Questions about an antibody Fv designed against a BrnT family toxin

The target, a BrnT family toxin from Oceanipulchritudo coccoides: MPPQFSFDPAKSASNQAKHGIDFEEVQVLWSGRLTKTQLSYPLEPRSMVVGRINQKFWSAIITQRHEEIRIISVRRSRKNEIRTWRQHHESGRDPNH

The starting antibody: VH: QVQLVQSGAEVKKPGSSVKVSCKASGGSSSKNIFSWVRQAPGQGLEWMGWIFPKFGVANYAQKFQGRVIITADESSNTAYMELNSLKSEDTAVYYCAKRLRHRDDGRSNHLSLLLGIWGQGTMVTVSS VL: DIVLTQTPLSLPVSLGDQASISCRSSQSLLSSNGINYLHWYLQKPGQSPKLLIYKASKRNSGVPDRFSGSGSGTDFTLKISRVEAEDLGVYFCSQDLSIKYVTFGAGTKLELK

In silico complex, binder last:
């Protein structure tokens, strides 16, 4: 069952202007290898999804209810987020790279 | 007004490869998704895969996984489809198509592969 | 994979007739936000396919009012209120609910009696 996405169109447009990716485009992350990390957020459950598009890593903040993924924000990944992704997906090599 | 112009017809032997080009002109087409669709003589449409040139990410239909390579060159606004290990069953017209990104109300929530603009097609004939 | 079944496969008509083409999906194409990811294309003889209807019911730019799309979930219909000669060709439905898969129906050939 493919995931169903939702998002605020105005926030998607501002994310494109600020970070160079909108919330429709970021959905390509789900065609590849991801890490998902639950975040401590007081008002609602949120997760960070990290994935690689070509040679660039992106971190998406989402909330999920049943089959629906709501995209909240997207930015370029930080060093520690990339490191965690490599540890999970590059196990045939040094898991820390 | 975006237009897609494909390379010319090709005749190939079984076991060889073909690489078809698709050049986009007009607008900011290099930031959009290209799909490749083929049509064997007298048959329906068969989607092969897409490429998102902005991100250099391609995805392939399972049937073609391992035989097809879809690439793009942003500087020339050109997408390419290479099909390897050709068989007679690969005789078909090969179309490129671009995703139409429309300015609908923000209710669209899926990345759509809506094929709004199509190239003229490239006939590839595989025969001994 | 999502299978699209078109009926009929051949639809003979006279000019001025109404025409109706069905597309049935093996899975619902309705997203949680109420959008159906079902599209219709027309391929005229000797030409590339052209987008006709998108998201089940929206006409693409330049498509005449005599074309209308309807349906939701698994059952979709394309209607032509008064067939003209330029409408002849093969109609395909297509789905893109997931970015991993695009599928097409087998096509419906609209042709003169």
């Amino acid at each position: 069952m493919p995931p169903q996405f939702s998002f605020d169109p105005a926030k998607s447009a501002s994310n494109q202007a600020k970070h160079g990716i909108d919330f429709e485009e970021v959905q390509v992350l789900w065609s590849g290898r991801l890490t998902k990390t639950q975040l401590s957020y007081p008002l609602e459950p949120r997760s960070m999804v990290v994935g690689r598009i070509n040679q660039k890593f992106w971190s998406a903040i989402i909330t999920q209810r049943h089959e629906e993924i709501r995209i909240i924000s997207v930015r370029r990944s930080r060093k520690n987020e990339i490191r965690t992704w490599r540890q999970h997906h590059e196990s045939g090599r040094d898991p820390n790279h | 007004q975006v237009q897609l112009v494909q390379s010319g017809a090709e005749v190939k032997k079984p076991g060889s490869s073909v690489k078809v080009s698709c050049k986009a002109s007009g607008g900011s087409s290099s930031k959009n998704i290209f799909s490749w669709v083929r049509q064997a003589p007298g048959q329906g449409l068969e989607w092969m895969g897409w490429i998102f040139p902005k991100f250099g990410v391609a995805n392939y239909a399972q049937k073609f996984q391992g035989r097809v390579i879809i690439t793009a060159d942003e500087s020339s606004n050109t997408a390419y489809m290479e099909l390897n290990s050709l068989k007679s069953e690969d005789t078909a017209v090969y179309y490129c198509a671009k995703r139409l990104r429309h300015r609908d109300d923000g209710r669209s929530n899926h990345l759509s592969l809506l094929l709004g603009i199509w190239g003229q097609g490239t006939m590839v004939t595989v025969s001994s | 994979d999502i299978v699209l079944t078109q009926t009929p496969l051949s639809l003979p008509v006279s000019l001025g007739d109404q025409a109706s083409i069905s597309c049935r999906s093996s899975q619902s194409l309705l997203s949680s936000n109420g959008i159906n990811y079902l599209h219709w294309y027309l391929q005229k003889p000797g030409q590339s396919p052209k987008l006709l209807i998108y998201k089940a019911s929206k006409r693409n730019s330049g498509v005449p009012d005599r074309f209308s799309g309807s349906g939701s979930g698994t059952d979709f219909t394309l209607k032509i209120s008064r067939v003209e000669a330029e409408d002849l060709g093969v109609y395909f439905c297509s789905q893109d609910l997931s970015i991993k898969y695009v599928t097409f129906g087998a096509g419906t050939k609209l042709e003169l009696k």

The heavy chain sits on a helical stretch of the target around E24, E25, Q27 and V28, while the light chain reaches P2, Q4, V28 and S31. Numbering runs sequentially along each chain, and residues without a chain label belong to the target. All structures and binding effects here are computed, with nothing measured. Each mutant is compared with the baseline, the best design up to that point.

Light-chain N33 has no steady target contact. Does N33F enhance affinity?

Result: Yes, predicted affinity is enhanced, and this becomes the baseline. The ring lies against Q4, F5, S6 and E68, probably covering surface that asparagine left unused. Light-chain S32 also gains a hydrogen bond to E68.

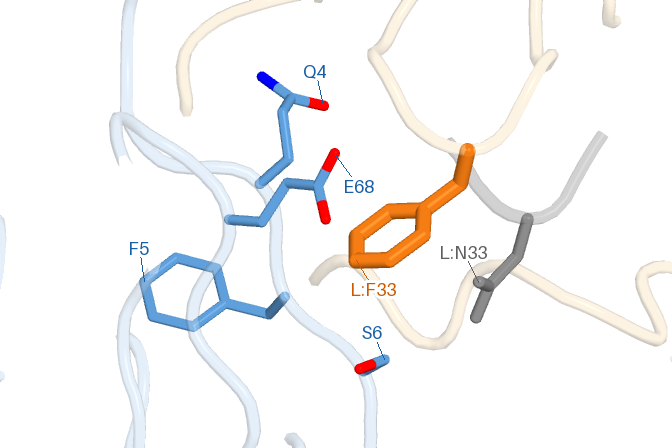
Light-chain N33F with target Q4, F5, S6 and E68, showing the old side chain in gray, the new in orange and the target in blue. Throughout, dashed lines are the polar contacts of just the one model drawn; a bond that most other predictions lack is treated as absent in the text.

Heavy-chain L111 rests on E24 and Q27, and its backbone hydrogen-bonds to Q27. How does L111Y compare?

Result: It is predicted to fall far short of the baseline. Tyrosine touches the same residues, but heavy-chain positions 109 and 111 both lose their backbone bonds to Q27. Despite some new contacts elsewhere, the larger ring seems to unseat the loop.

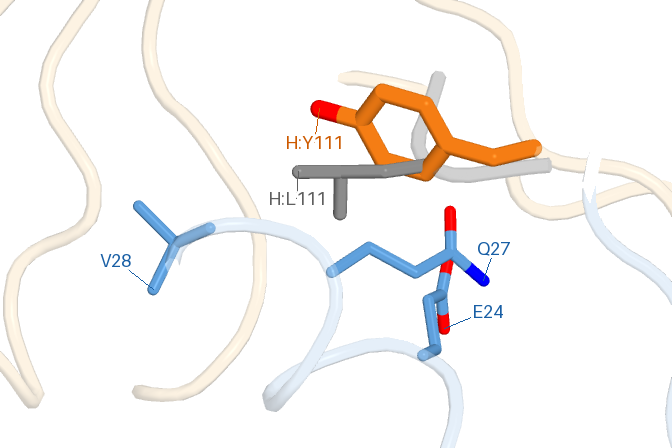
Heavy-chain L111Y with target E24, Q27 and V28.

Heavy-chain F55 touches I21, E25 and I53, heavy-chain L111 holds E24 and Q27, and light-chain S32 bonds to E68. Does heavy-chain F55Y + heavy-chain L111K + light-chain S32D improve binding?

Result: No, predicted binding is much worse. The model cannot place this mutant reliably, so its contacts are unknown. Aspartate near E68 might cause repulsion, but no single replacement can be blamed.

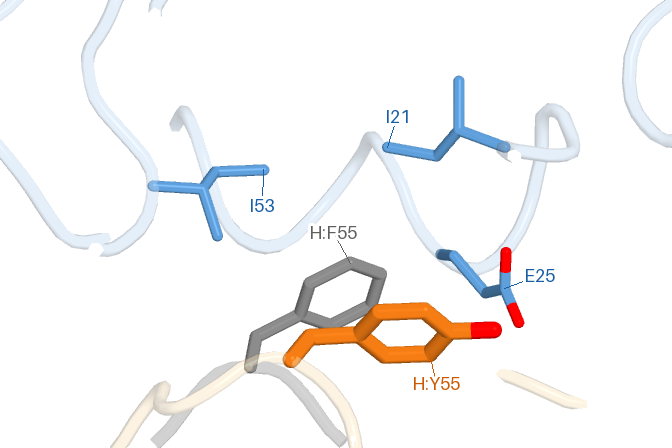
Heavy-chain F55Y overlaid on the baseline's pose, with target I21, E25 and I53.

Heavy-chain H110 lies against Q4 and F5. Does H110W raise affinity?

Result: No, computed affinity is diminished. Tryptophan touches the same pair, so the contacts leave the drop unexplained.

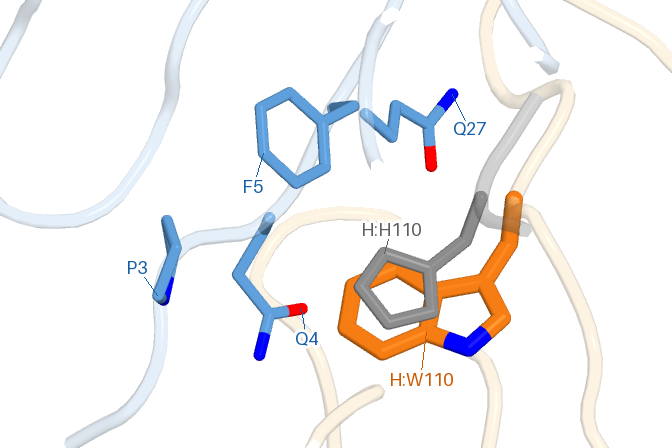
Heavy-chain H110W with target P3, Q4, F5 and Q27.

How does L111I affect the binder, given that heavy-chain L111 meets E24 and Q27?

Result: It is expected to underperform the baseline. Both contacts and the backbone bond to Q27 survive, giving no clear cause. Isoleucine branches closer to the backbone and may suit this loop less well.

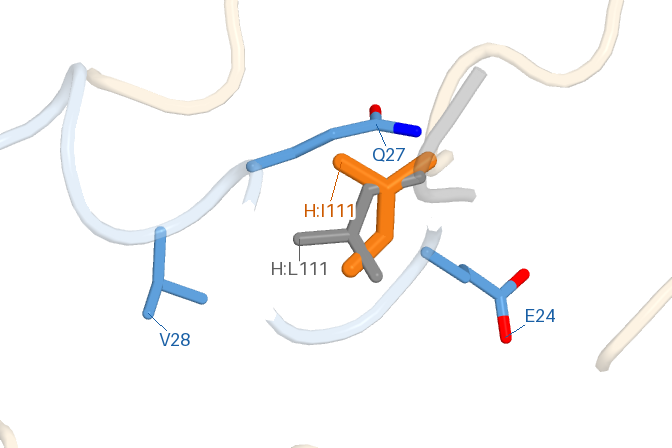
Heavy-chain L111I with target E24, Q27 and V28.

Heavy-chain H110 touches Q4 and F5, light-chain S31 touches Q4, and light-chain S32 bonds to E68. Does heavy-chain H110W + light-chain S31T + light-chain S32Y help?

Result: No, it worsens predicted binding. Threonine adds a hydrogen bond to Q4, but tyrosine rests on H66 and E68 without serine's bond, and tryptophan only grazes the target. H110W was unfavorable alone, so the light-chain replacements cannot be judged separately.

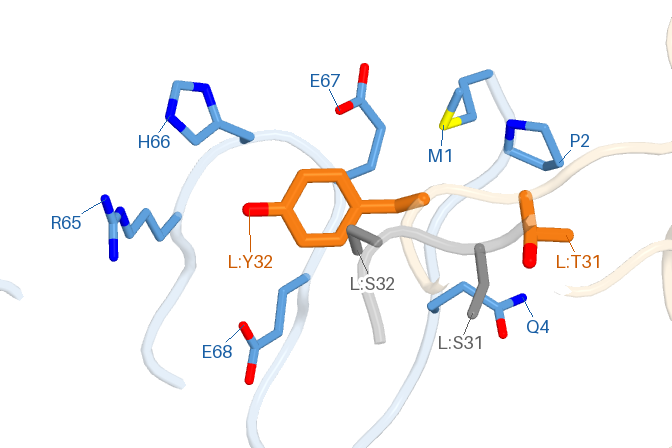
Light-chain S32Y + S31T with target M1, P2, Q4, R65, H66, E67 and E68.

Light-chain I99 sits against V28, W30 and S31. Is affinity enhanced by I99T?

Result: No, modelled affinity falls. Threonine only brushes S31, and heavy-chain H110 loses contact with Q4 and F5. A smaller, more polar side chain probably covers this largely hydrophobic patch poorly.

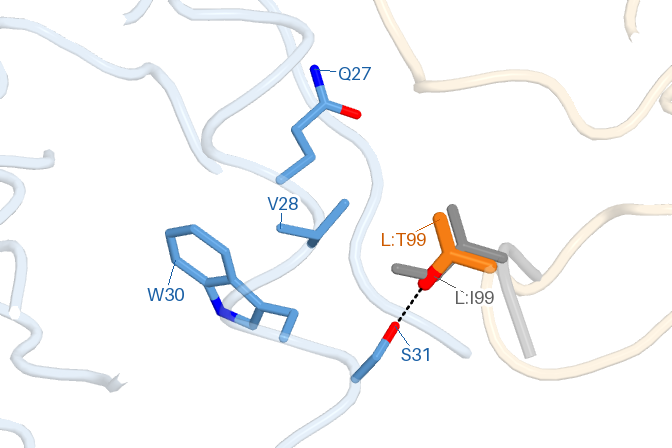
Light-chain I99T with target Q27, V28, W30 and S31.

Light-chain F33 covers Q4, F5, S6 and E68. How does F33T fare?

Result: It is predicted to trail the baseline. Like the original asparagine, threonine makes no lasting contact, suggesting that this position needs a large side chain to reach the target.

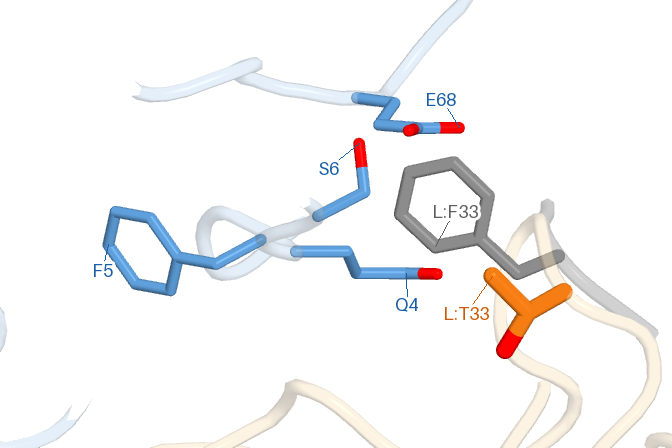
Light-chain F33T with target Q4, F5, S6 and E68.

Heavy-chain V57 touches only I53. Does V57H improve binding?

Result: Yes, predicted binding improves greatly, and the mutant becomes the baseline. Histidine keeps I53, adds V28, and hydrogen-bonds to S31 and the backbone of N54. Heavy-chain N59 now meets S31 too. The ring's combination of a flat packing face and polar nitrogens likely suits this mixed surface.

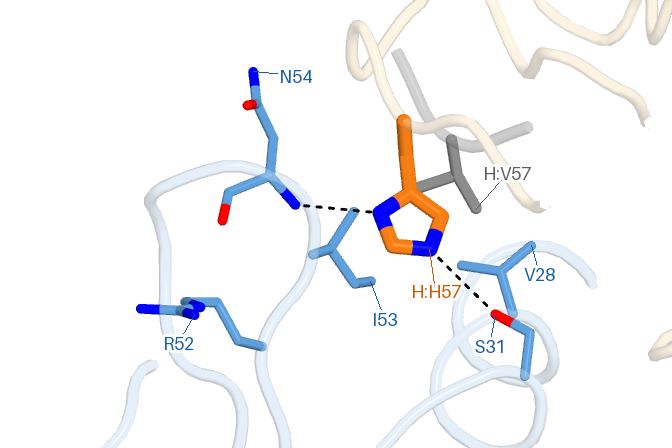
Heavy-chain V57H with target V28, S31, R52, I53 and N54.

In the light chain, S32 bonds to E68, F33 covers Q4, F5, S6 and E68, and S98 touches P2. Does S32D + F33L + S98R enhance affinity?

Result: No, predicted affinity drops sharply. Arginine keeps the P2 contact, but aspartate and leucine barely reach the target, and several heavy-chain contacts disappear. Placing an acid beside E67 and E68 and removing the ring may both contribute.

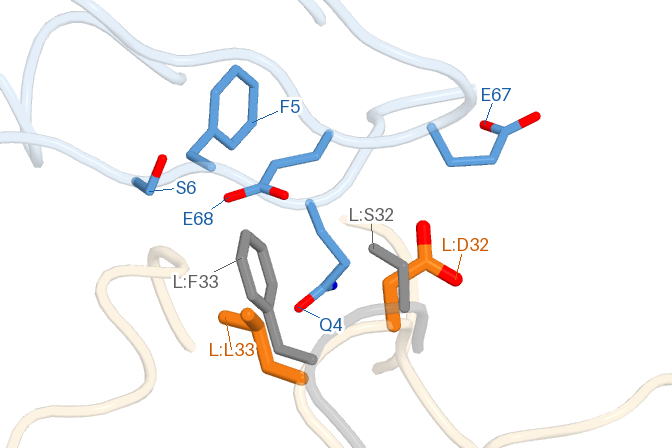
Light-chain F33L + S32D with target Q4, F5, S6, E67 and E68.

What does I99F do where light-chain I99 meets V28, W30 and S31?

Result: It underperforms the baseline in the model. Phenylalanine keeps all three and adds Q27, yet heavy-chain N59 loses S31 and heavy-chain N109 loses S6. With threonine also unfavorable, the site seems to prefer a medium-sized hydrophobic residue.

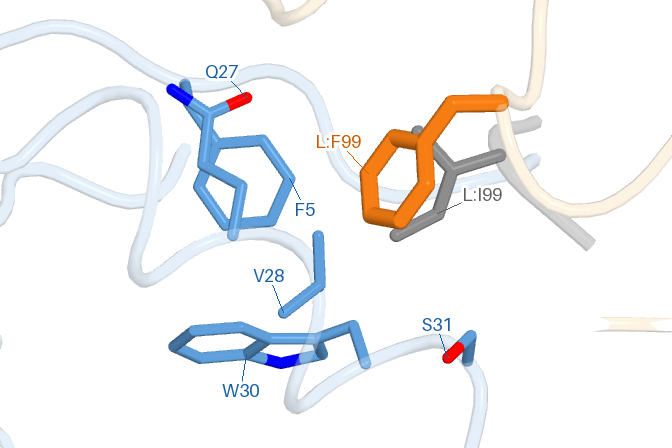
Light-chain I99F with target F5, Q27, V28, W30 and S31.

In the heavy chain, F55 contacts I21, E25, I53 and N54, N109 contacts F5, S6, F7 and Q27, and H110 touches Q4 and F5. Does F55L + N109R + H110Q improve binding?

Result: Yes, predicted binding improves, and all three enter the baseline. Leucine rests on E25, V28 and I53, while arginine preserves the loop's backbone bonds to F5 and Q27. Glutamine hydrogen-bonds to the backbone of P3 and F5. Those new bonds may offset the ones lost to F7 and N54, though credit cannot be divided among the replacements.

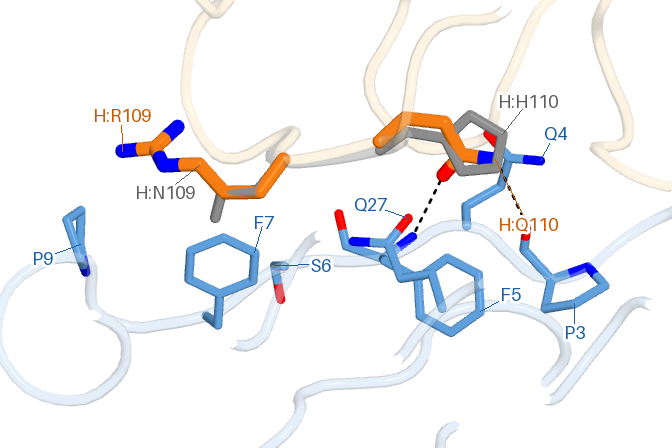
Heavy-chain N109R + H110Q with target P3, Q4, F5, S6, F7, P9 and Q27.

Heavy-chain Q110 bonds to the backbone of P3 and F5 and touches Q4. Does Q110F increase affinity?

Result: No, expected affinity is diminished. Phenylalanine touches only F5, and its ring cannot make those hydrogen bonds. Together with the tryptophan result, this suggests that a slimmer polar side chain suits the position.

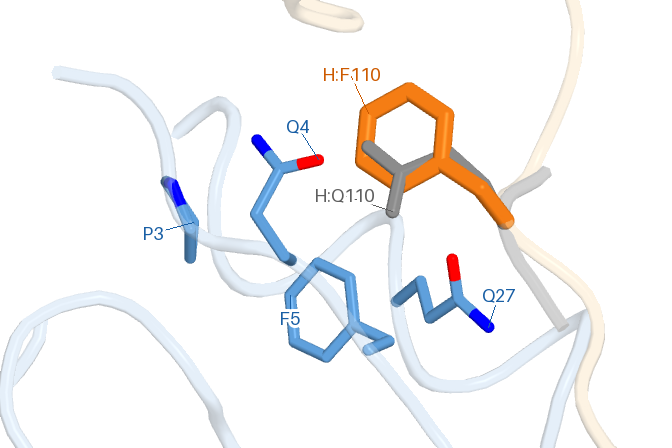
Heavy-chain Q110F with target P3, Q4, F5 and Q27.

Heavy-chain H57 lies on V28 and I53 and bonds to S31. How does H57I compare?

Result: It is predicted to do far worse than the baseline. Like valine before it, isoleucine reaches only I53, and heavy-chain K31 loses its salt bridges to E24 and E25. Hydrophobic packing alone apparently cannot replace histidine's shape and hydrogen bonding.

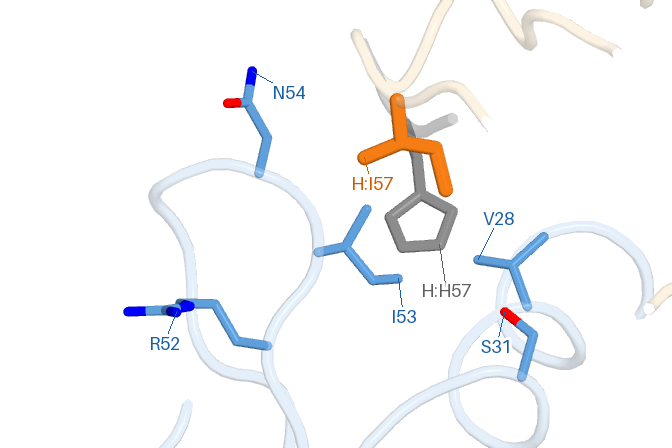
Heavy-chain H57I with target V28, S31, R52, I53 and N54.

Light-chain K100 touches S31. Does K100R improve binding?

Result: No, it is roughly neutral in the model, so lysine stays. Arginine keeps S31 and adds a hydrogen bond to the backbone of W30, with no evident benefit.

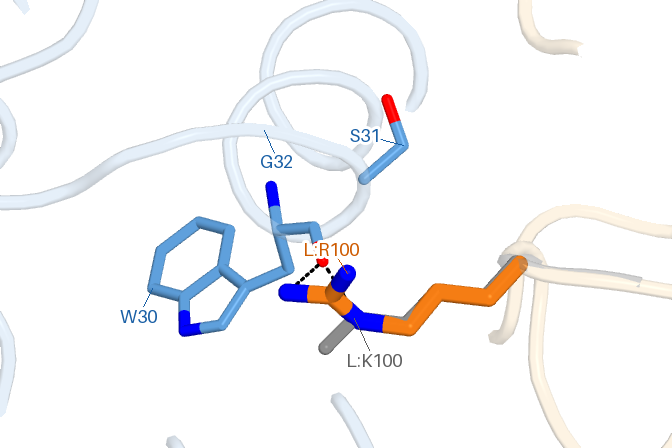
Light-chain K100R with target W30, S31 and G32.

Light-chain Y37 only grazes Q4. Does Y37R enhance affinity?

Result: No, predicted affinity is comparable, and tyrosine stays. Arginine makes no stable contact, so this position probably contributes little.

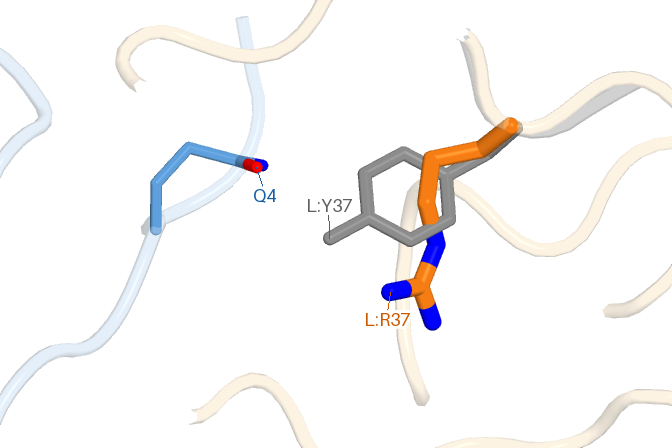
Light-chain Y37R with target Q4.

The best design carries light-chain N33F and heavy-chain F55L + V57H + N109R + H110Q. It is predicted to bind far better than the starting antibody, with a confidently modelled interface.

Its sequence: VH: QVQLVQSGAEVKKPGSSVKVSCKASGGSSSKNIFSWVRQAPGQGLEWMGWIFPKLGHANYAQKFQGRVIITADESSNTAYMELNSLKSEDTAVYYCAKRLRHRDDGRSRQLSLLLGIWGQGTMVTVSS VL: DIVLTQTPLSLPVSLGDQASISCRSSQSLLSSFGINYLHWYLQKPGQSPKLLIYKASKRNSGVPDRFSGSGSGTDFTLKISRVEAEDLGVYFCSQDLSIKYVTFGAGTKLELK

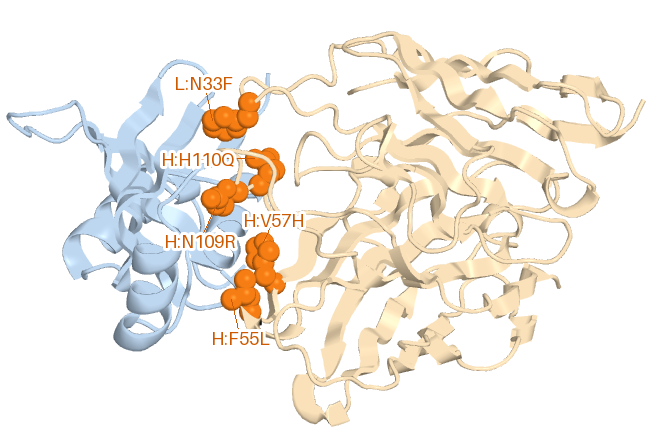
The final complex, with the target in pale blue, the binder in pale orange and side chains that differ from the start as orange spheres.

What does this target want from a binder? Along its P3 to F7 stretch, the predictions favor an aromatic ring at light-chain 33, a hydrogen-bonding glutamine at heavy-chain 110, and backbone pairing from heavy-chain 109. Around Q27, V28 and S31, they favor histidine at heavy-chain 57, leucine at heavy-chain 111 and isoleucine at light-chain 99. Positive side chains at heavy-chain 31, 54, 99, 101 and 107 meet the acidic D22, E24, E25 and E68 in the model, although none was varied.

The predictions argue against bulky aromatics at heavy-chain 110 and 111 or light-chain 99, small polar residues at light-chain 33 or 99, and valine or isoleucine at heavy-chain 57. Aspartate at light-chain 32 also looks risky, though it was tried only in combinations.